A protein surface that mixes charged side chains with exposed aromatic rings poses a double problem: a binder has to cover the greasy patches while leaving nearby charges paired or in water. Here that surface belongs to a putative gamma-glutamylcyclotransferase from flowering plants (Mesangiospermae), and the binder is a three-helix miniprotein of 77 residues.

Target sequence, possibly a single domain: MAGVSEFHKVFVYGSLLADDVVRVLLNRIPQSSTAILNGFHRFSIRGCVYPAILPVPKQQVIGKVLFGITDPELDILDTFEDVEYRRTMVEVSLMDNTEKLQAYAYVWCDKDDPNLFGEWDFEEWKRTHMNDFLKMTTGFMEELELPESKPRVATYESFFQPDGNPSSTP

Starting binder: QKKKEEEQKKIMKELKKMSKEELKKLFKKVEKQIEKLEEELKNAKDNDDDFKIIYQLWKELRAFLKLRRLIQAVINQ

Folding the sequences together gives this model.
């Protein structure tokens, strides 16, 4: 049935653990519960302040499940995570009652990415990066609400040319 | 989402046409652009610039970081 919204569950493990980030993206704070994703590890990414997860046996990721996510909100999250992550159905366990449930998670696409390392730390991110990340997220939402908020493909094509002079970007 | 996946697939096709030598030259150019953008972003944050400036710099930086990762993936194949 076209146009019928479904309510989704999304397991978050990085910047979306911060209510302020979620509020900027969704204009509300969904109900949430602390949860464990077994069989995954939360990596740092070289050059980025945000993390990635990939399946790793016998490890776990502690995060939270956002409940009641609508289809338009899921579209916002998909756009925010971009093509580096794939939205994947996973099973998580709620920490309060050990209930198992199915939720979407944004799993890193490149399982052999050499830029993944270590273990990402939310409290360190919150102290050192959250304020600047909120500015970026606010800018993302403003651009998303503009007509024709498309990436500029022509910018990347100049890098494929043999003389390769990138032009200034706006 | 599907548009961005198609764009990434187009970029991957172009990268796979390039020789390893061409890919390494492109990788160095992309790394120089990343360093430039990182410095610009640091300066904008130090100057407490407007969030629109911060976002545009971050958006460009993220795009080049993605390109660098794609180039590495093709080189390592």

All structures and binding effects here are computed rather than measured, and may be mistaken. Each candidate is compared with the template, the best design so far, and only an improvement replaces it.

At the start, binder helix 1 touches target D82, V83, R86 and F160, while helix 2 meets target F159, F160 and D132. Helix 3 supplies the broadest contact, including target K135, M136, E143, Y156, E84 and W108.

## Candidate 1

Q: Is complex formation favoured or disfavoured by K3Q/K29N/L65S/R69F?

A: Strongly disfavoured, in the prediction. In the template, binder L65 rests on target G47, and binder R69 pairs with target E84 while lying against target W108. Binder K3 and K29 make little or no contact. Losing the leucine's bulk and the arginine's charge may be costly, but the candidate cannot be placed reliably on the target, and no single mutation can be blamed.

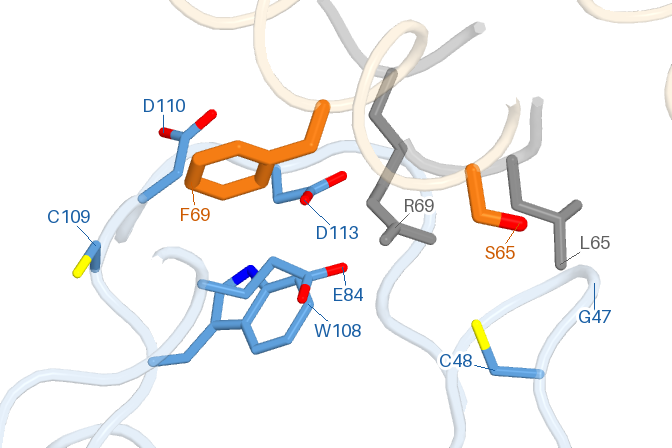
R69F and L65S near target G47, E84 and W108, with old side chains in gray, new ones in orange and target residues in blue. Here and below, any dashes link polar atoms that lie close in one sampled model; the text goes by what most predictions agree on, which may be fewer bonds.

## Candidate 2

Q: What is the call on R69K: keep, cut or indifferent?

A: Cut; predicted binding worsens. No dependable binding arrangement emerges, although lysine keeps the positive charge. Arginine's flat guanidinium group can both pair with target E84 and lie against target W108, so its shape probably matters as well.

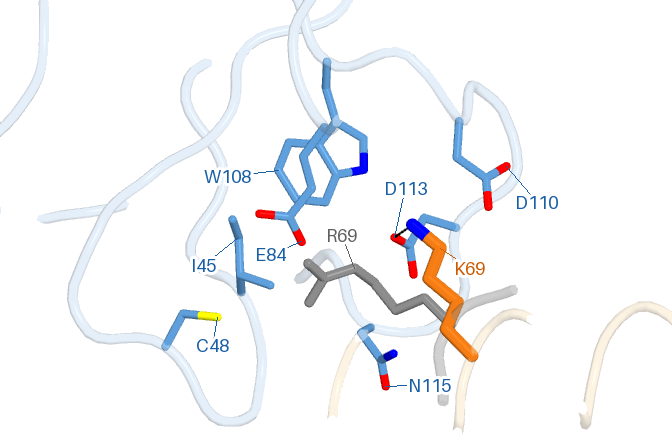
R69K with target E84, W108 and D113.

## Candidate 3

Q: How does L26N/K29P affect recognition of the target?

A: Recognition is predicted to suffer. Binder L26 nestles against target F159 and F160, whereas the polar N26 holds no lasting contact. Binder P29 sits more firmly on target F159 than K29 does, but proline lacks the backbone NH that a helix needs. Lost hydrophobic cover, a strained helix 2 or both could be responsible.

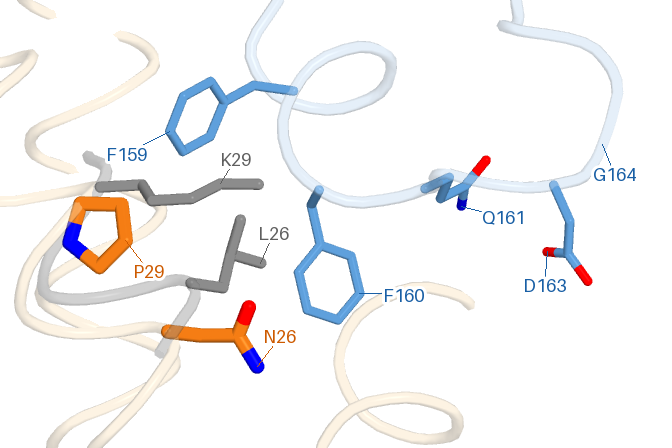
K29P and L26N beside target F159 and F160.

## Candidate 4

Q: A colleague expects A63N/L67F to bind more poorly than the template. Does the prediction agree?

A: Yes, modelled binding is weaker. In the template, binder A63 sits against target Y156, and binder L67 grazes target Y156 and F160. A polar amide and a bulky ring may fit this aromatic patch poorly, but the candidate's placement is too uncertain to tell.

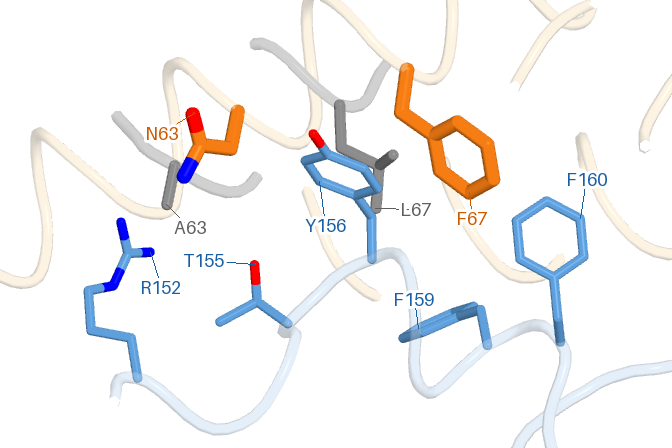
L67F and A63N near target Y156, F159 and F160.

## Candidate 5

Q: What is the verdict on K4H/N76S?

A: Favourable; predicted binding goes up, and both mutations enter the template. Binder K4 forms a salt bridge with target D82, while H4 hydrogen-bonds to it and rests against it. Binder S76 gives up a faint contact with target P114. The histidine's close fit is a plausible cause, though neither mutation is tested alone.

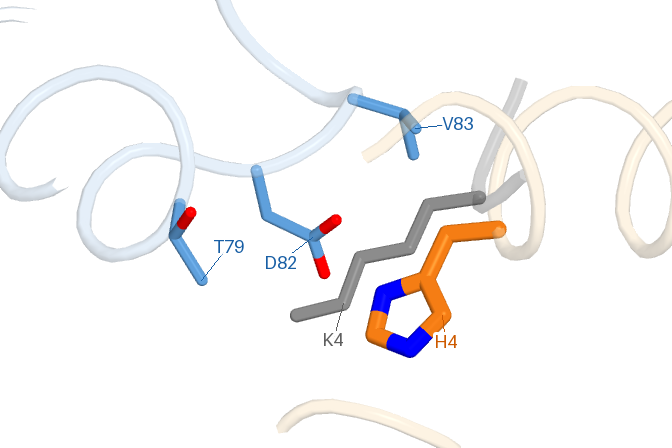
K4H with target T79, D82 and V83.

## Candidate 6

Q: Were the binder to carry L65F, how would it fare?

A: Worse than the template, by prediction. Both side chains lie on target G47, and the backbone of binder A63 gains a hydrogen bond to target Y156, so the contacts do not explain the decline. Perhaps leucine fits the backbone exposed at a glycine better than a rigid ring does.

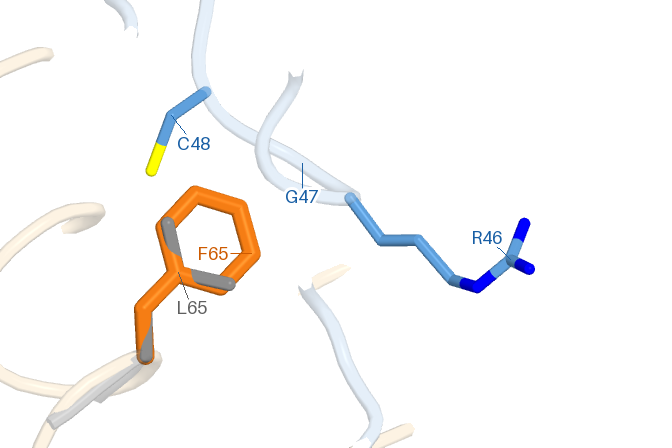
L65F beside target R46, G47 and C48.

## Candidate 7

Q: Does E5R/K66Q favour or disfavour complex formation?

A: It is predicted to favour it, and both mutations are carried forward. Binder R5 keeps the contact E5 has with target V83 and adds hydrogen bonds to the backbone of target V83 and Y85. Binder Q66 trades the lysine's salt bridge with target D82 for hydrogen bonds to target D82 and R152, while staying against target E84. An amide both donates and accepts hydrogen bonds, which may suit a spot between opposite charges. Either mutation could supply the gain.

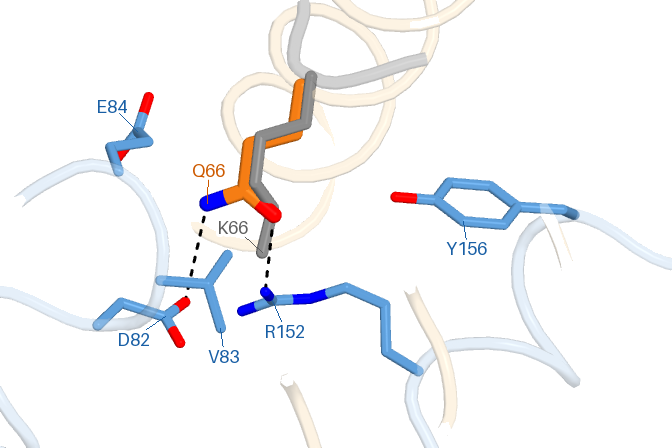
K66Q with target D82, E84 and R152.

## Candidate 8

Q: Keep, cut or indifferent: where does K52N/E60H fall?

A: Cut; computed binding worsens sharply. Binder position 52 only brushes target E142 before and after, and binder H60 makes fuller contact with target T155 than E60 does. Elsewhere, binder D49 and I54 lose their hold on target K135, although binder K45 gains a salt bridge with target D132. That loosening may contribute, but hardly explains so large a drop.

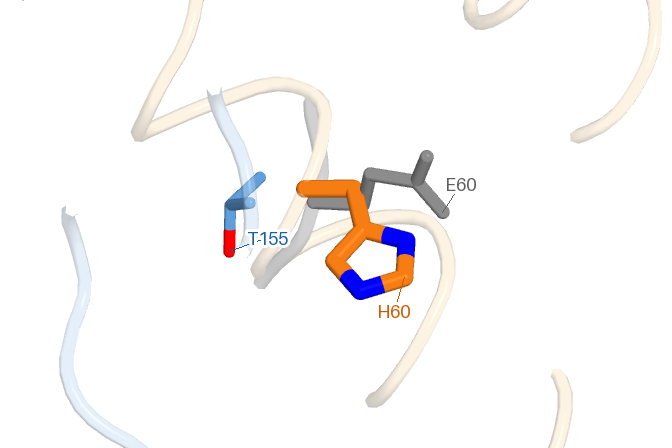
E60H beside target T155.

## Candidate 9

Q: What does R5D do to recognition of the target?

A: Predicted recognition suffers badly. Binder D5 forms a salt bridge with target R86 but loses the arginine's packing on target V83 and its hydrogen bonds to the backbone of target V83 and Y85. Farther off, binder F51 leaves target G139 and E142. Aspartate, like the original glutamate, cannot donate hydrogen bonds to backbone carbonyls, which suggests that these bonds are worth more here than the charge pair.

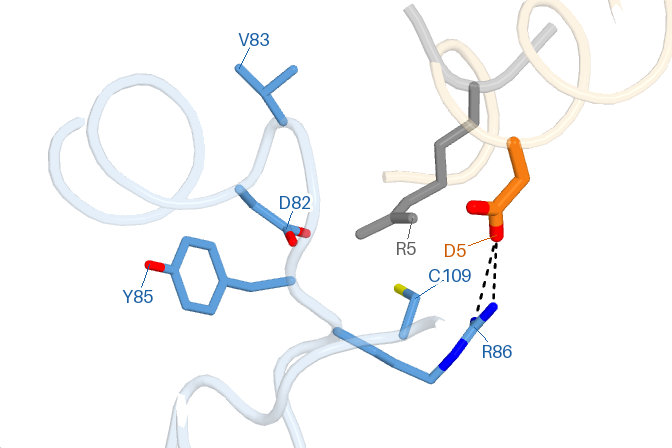
R5D with target V83, Y85 and R86.

## Candidate 10

Q: A colleague expects K52R/A63M to bind more poorly than the template. Is that so?

A: No, it is predicted to bind more strongly, and it becomes the template. Where binder K52 skims target E142, R52 lies against it and forms a salt bridge. Binder M63 keeps the alanine's contacts with target R152 and Y156 and extends to target T155, as a long, flexible side chain can. Binder Q56 also gains a hydrogen bond to target E143. The credit cannot be divided between the mutations.

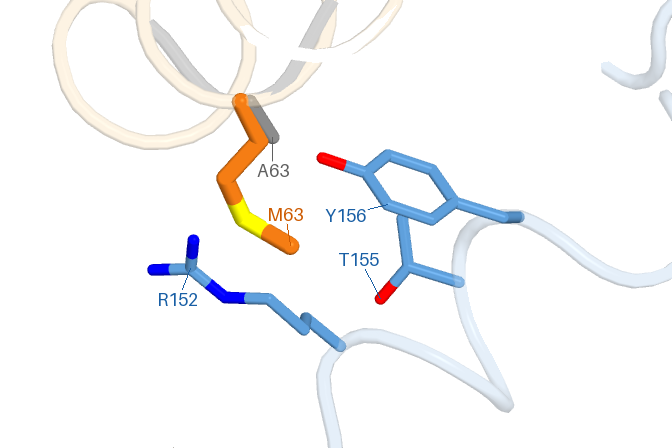
A63M with target R152, T155 and Y156.

## Candidate 11

Q: What verdict does I54K/Y55F receive?

A: Very unfavourable; predicted binding falls steeply. Binder I54 leans on target K135, whereas K54 puts a positive charge beside that lysine, and the salt bridge from binder D48 to it disappears. Binder F55 keeps the tyrosine's packing but, lacking a hydroxyl, loses the hydrogen bond to target E143. Charge repulsion seems the likelier cause, though it is not isolated.

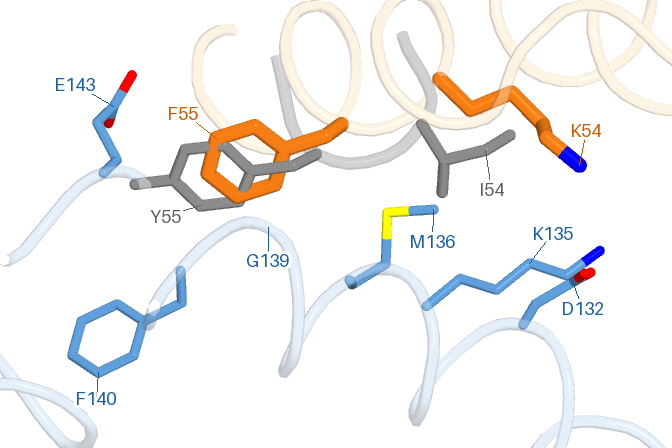
Y55F and I54K near target K135, M136 and E143.

## Candidate 12

Q: How would a binder carrying K45L fare against the target?

A: It is expected to do better than the template, so L45 stays. Binder K45 touches only target D132, while L45 also lies against target K135 and hydrogen-bonds to it through its own backbone. Binder L41 and I54 now reach target M136, suggesting that a snugger nonpolar cluster drives the gain. Binder Y55 loses its contact with target M136 and its hydrogen bond to target E143, so that bond appears dispensable.

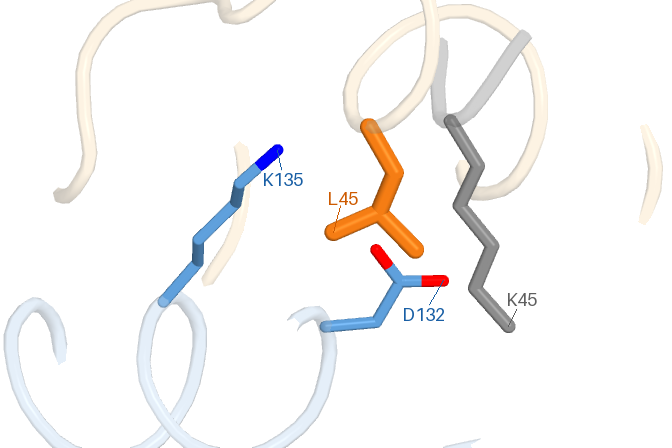
K45L beside target D132 and K135.

## Candidate 13

Q: Is the complex favoured or disfavoured by L45H/R62K/M63F/Q72Y?

A: Heavily disfavoured, as modelled. Binder R62 hydrogen-bonds to target Y50 and the backbone of target F80 and E81, and pairs with target E84. Binder K62 exchanges that whole network for a salt bridge and packing with target D82. Binder H45 hydrogen-bonds to target D132 but leaves target K135, and binder F63 loses its backbone hydrogen bond to target Y156. Binder Y72 touches target P114 instead of bonding to target N115. The lost arginine network is a leading suspect, but any of the mutations may contribute.

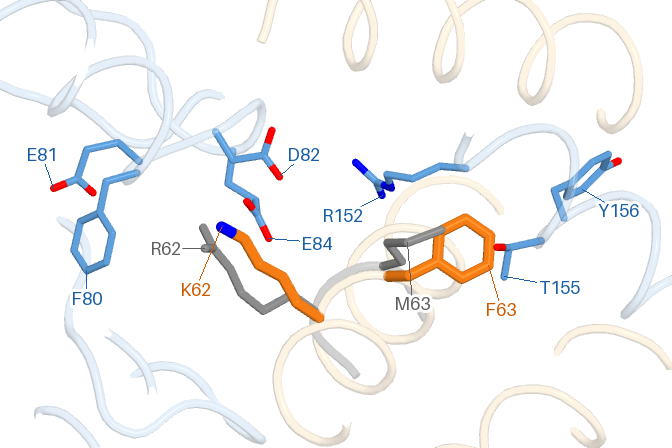
R62K and M63F with target F80, E81, D82, E84 and Y156.

## Candidate 14

Q: What is the call on E14Q/V30A/Q33Y/F51K: keep, cut or indifferent?

A: Keep; predicted binding improves, and all four join the template. Binder E14 only grazes target F160, whereas Q14 rests on it and hydrogen-bonds to target E157, which a glutamate would tend to repel. Binder A30 and Y33 both stay on target F159, and the tyrosine also reaches target P166. Binder K51 keeps the phenylalanine's contacts with target K135 and T138 but not E142. Meanwhile, binder K29 gains hydrogen bonds to the backbone of target Q161 and G164. Wider coverage around the aromatic patch may explain the group's gain.

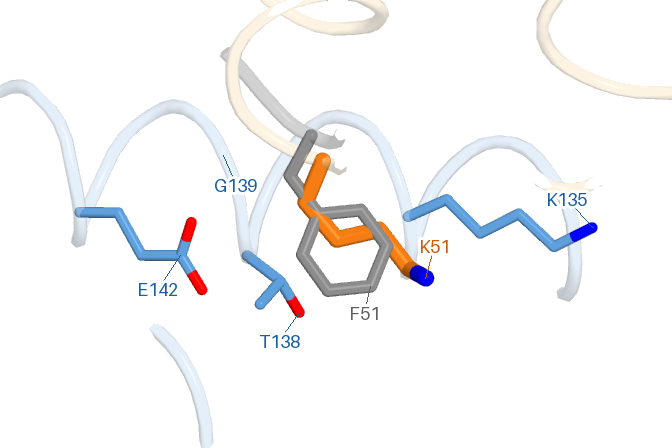
F51K with target K135, T138 and E142.

## Candidate 15

Q: How is recognition affected by E7W/K29Y?

A: It suffers, according to the prediction. Binder W7 meets target Y156 in place of the glutamate's partners, target R152 and V153. Binder Y29 touches target F159 and T169 but forfeits the lysine's hydrogen bonds to the backbone of target F159, Q161 and G164. The new ring contacts apparently fail to repay what the pair gives up.

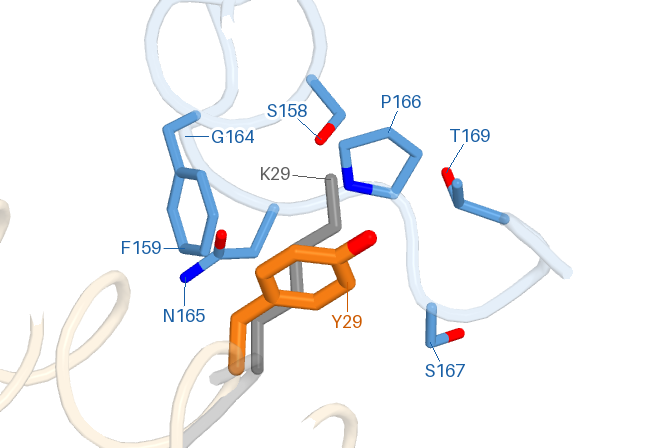
K29Y near target F159, G164 and T169.

## Candidate 16

Q: A colleague expects E38V/R52P to bind more poorly than the template. Does that hold?

A: Yes, predicted binding is weaker. Binder V38 loses a glancing contact with target G47, and binder P52 scarcely reaches target E142, on which R52 rests. Binder H4 also lets go of target D82, and binder L65 of target G47. Proline may disturb helix 3 and shift the binder, though its effect is not separated from the valine's.

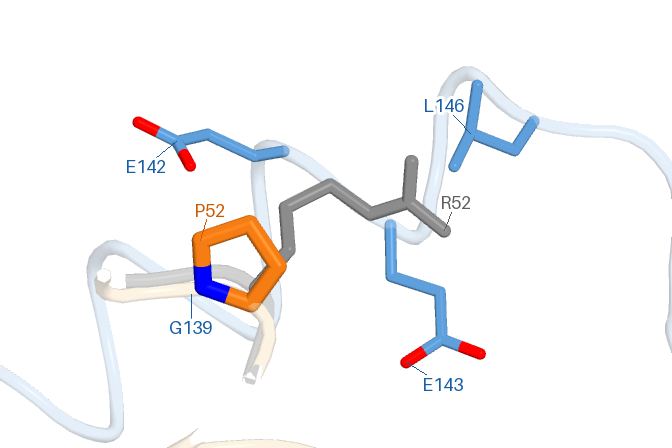
R52P with target G139, E142 and E143.

## The best design

Candidate 14 is the best overall and is predicted to bind far better than the start, with a confidently modelled interface. It carries K4H/E5R/E14Q/V30A/Q33Y/K45L/F51K/K52R/A63M/K66Q/N76S.

Final binder: QKKHREEQKKIMKQLKKMSKEELKKLFKKAEKYIEKLEEELKNALDNDDDKRIIYQLWKELRMFLQLRRLIQAVISQ

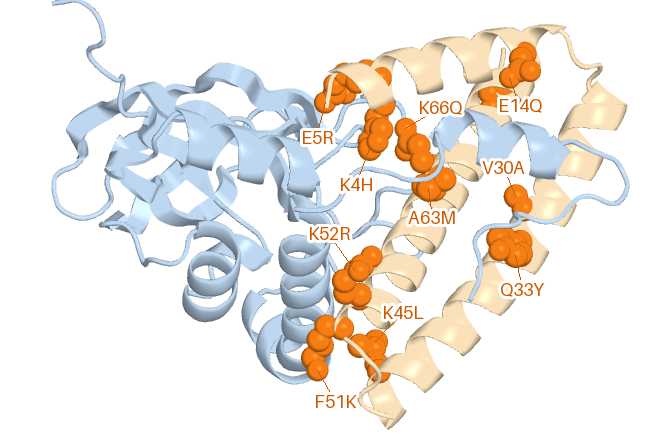
The whole final complex, with the target in pale blue, the binder in pale orange and side chains that differ from the start as orange spheres.

## What this target wants

Around target F80 to Y85, the predictions favour hydrogen-bond donors, especially arginine at binder positions 5, 62 and 69. Single mutations support this at 5 and 69, while the case for 62 rests mainly on its contacts. Histidine at binder position 4 adds a bond to target D82.

Over target Y156, F159 and F160, they favour nonpolar cover from binder I11, L15, L26, Y33, M63, F64 and L67, edged by hydrogen bonds from binder Q14 and K29. Along the target helix from D132 to E143, they favour aliphatic side chains at binder positions 41, 45 and 54, alongside the rings of binder Y55 and W58. Binder D48 pairs with target K135, and binder R52 rests on target E142. Against target G47, leucine is preferred to phenylalanine at binder position 65.

The predictions argue against aspartate at binder position 5 and lysine at 69. Less directly, since these mutations come with others, they discourage lysine at binder positions 54 and 62, proline within the helices, and asparagine at 26 or 63.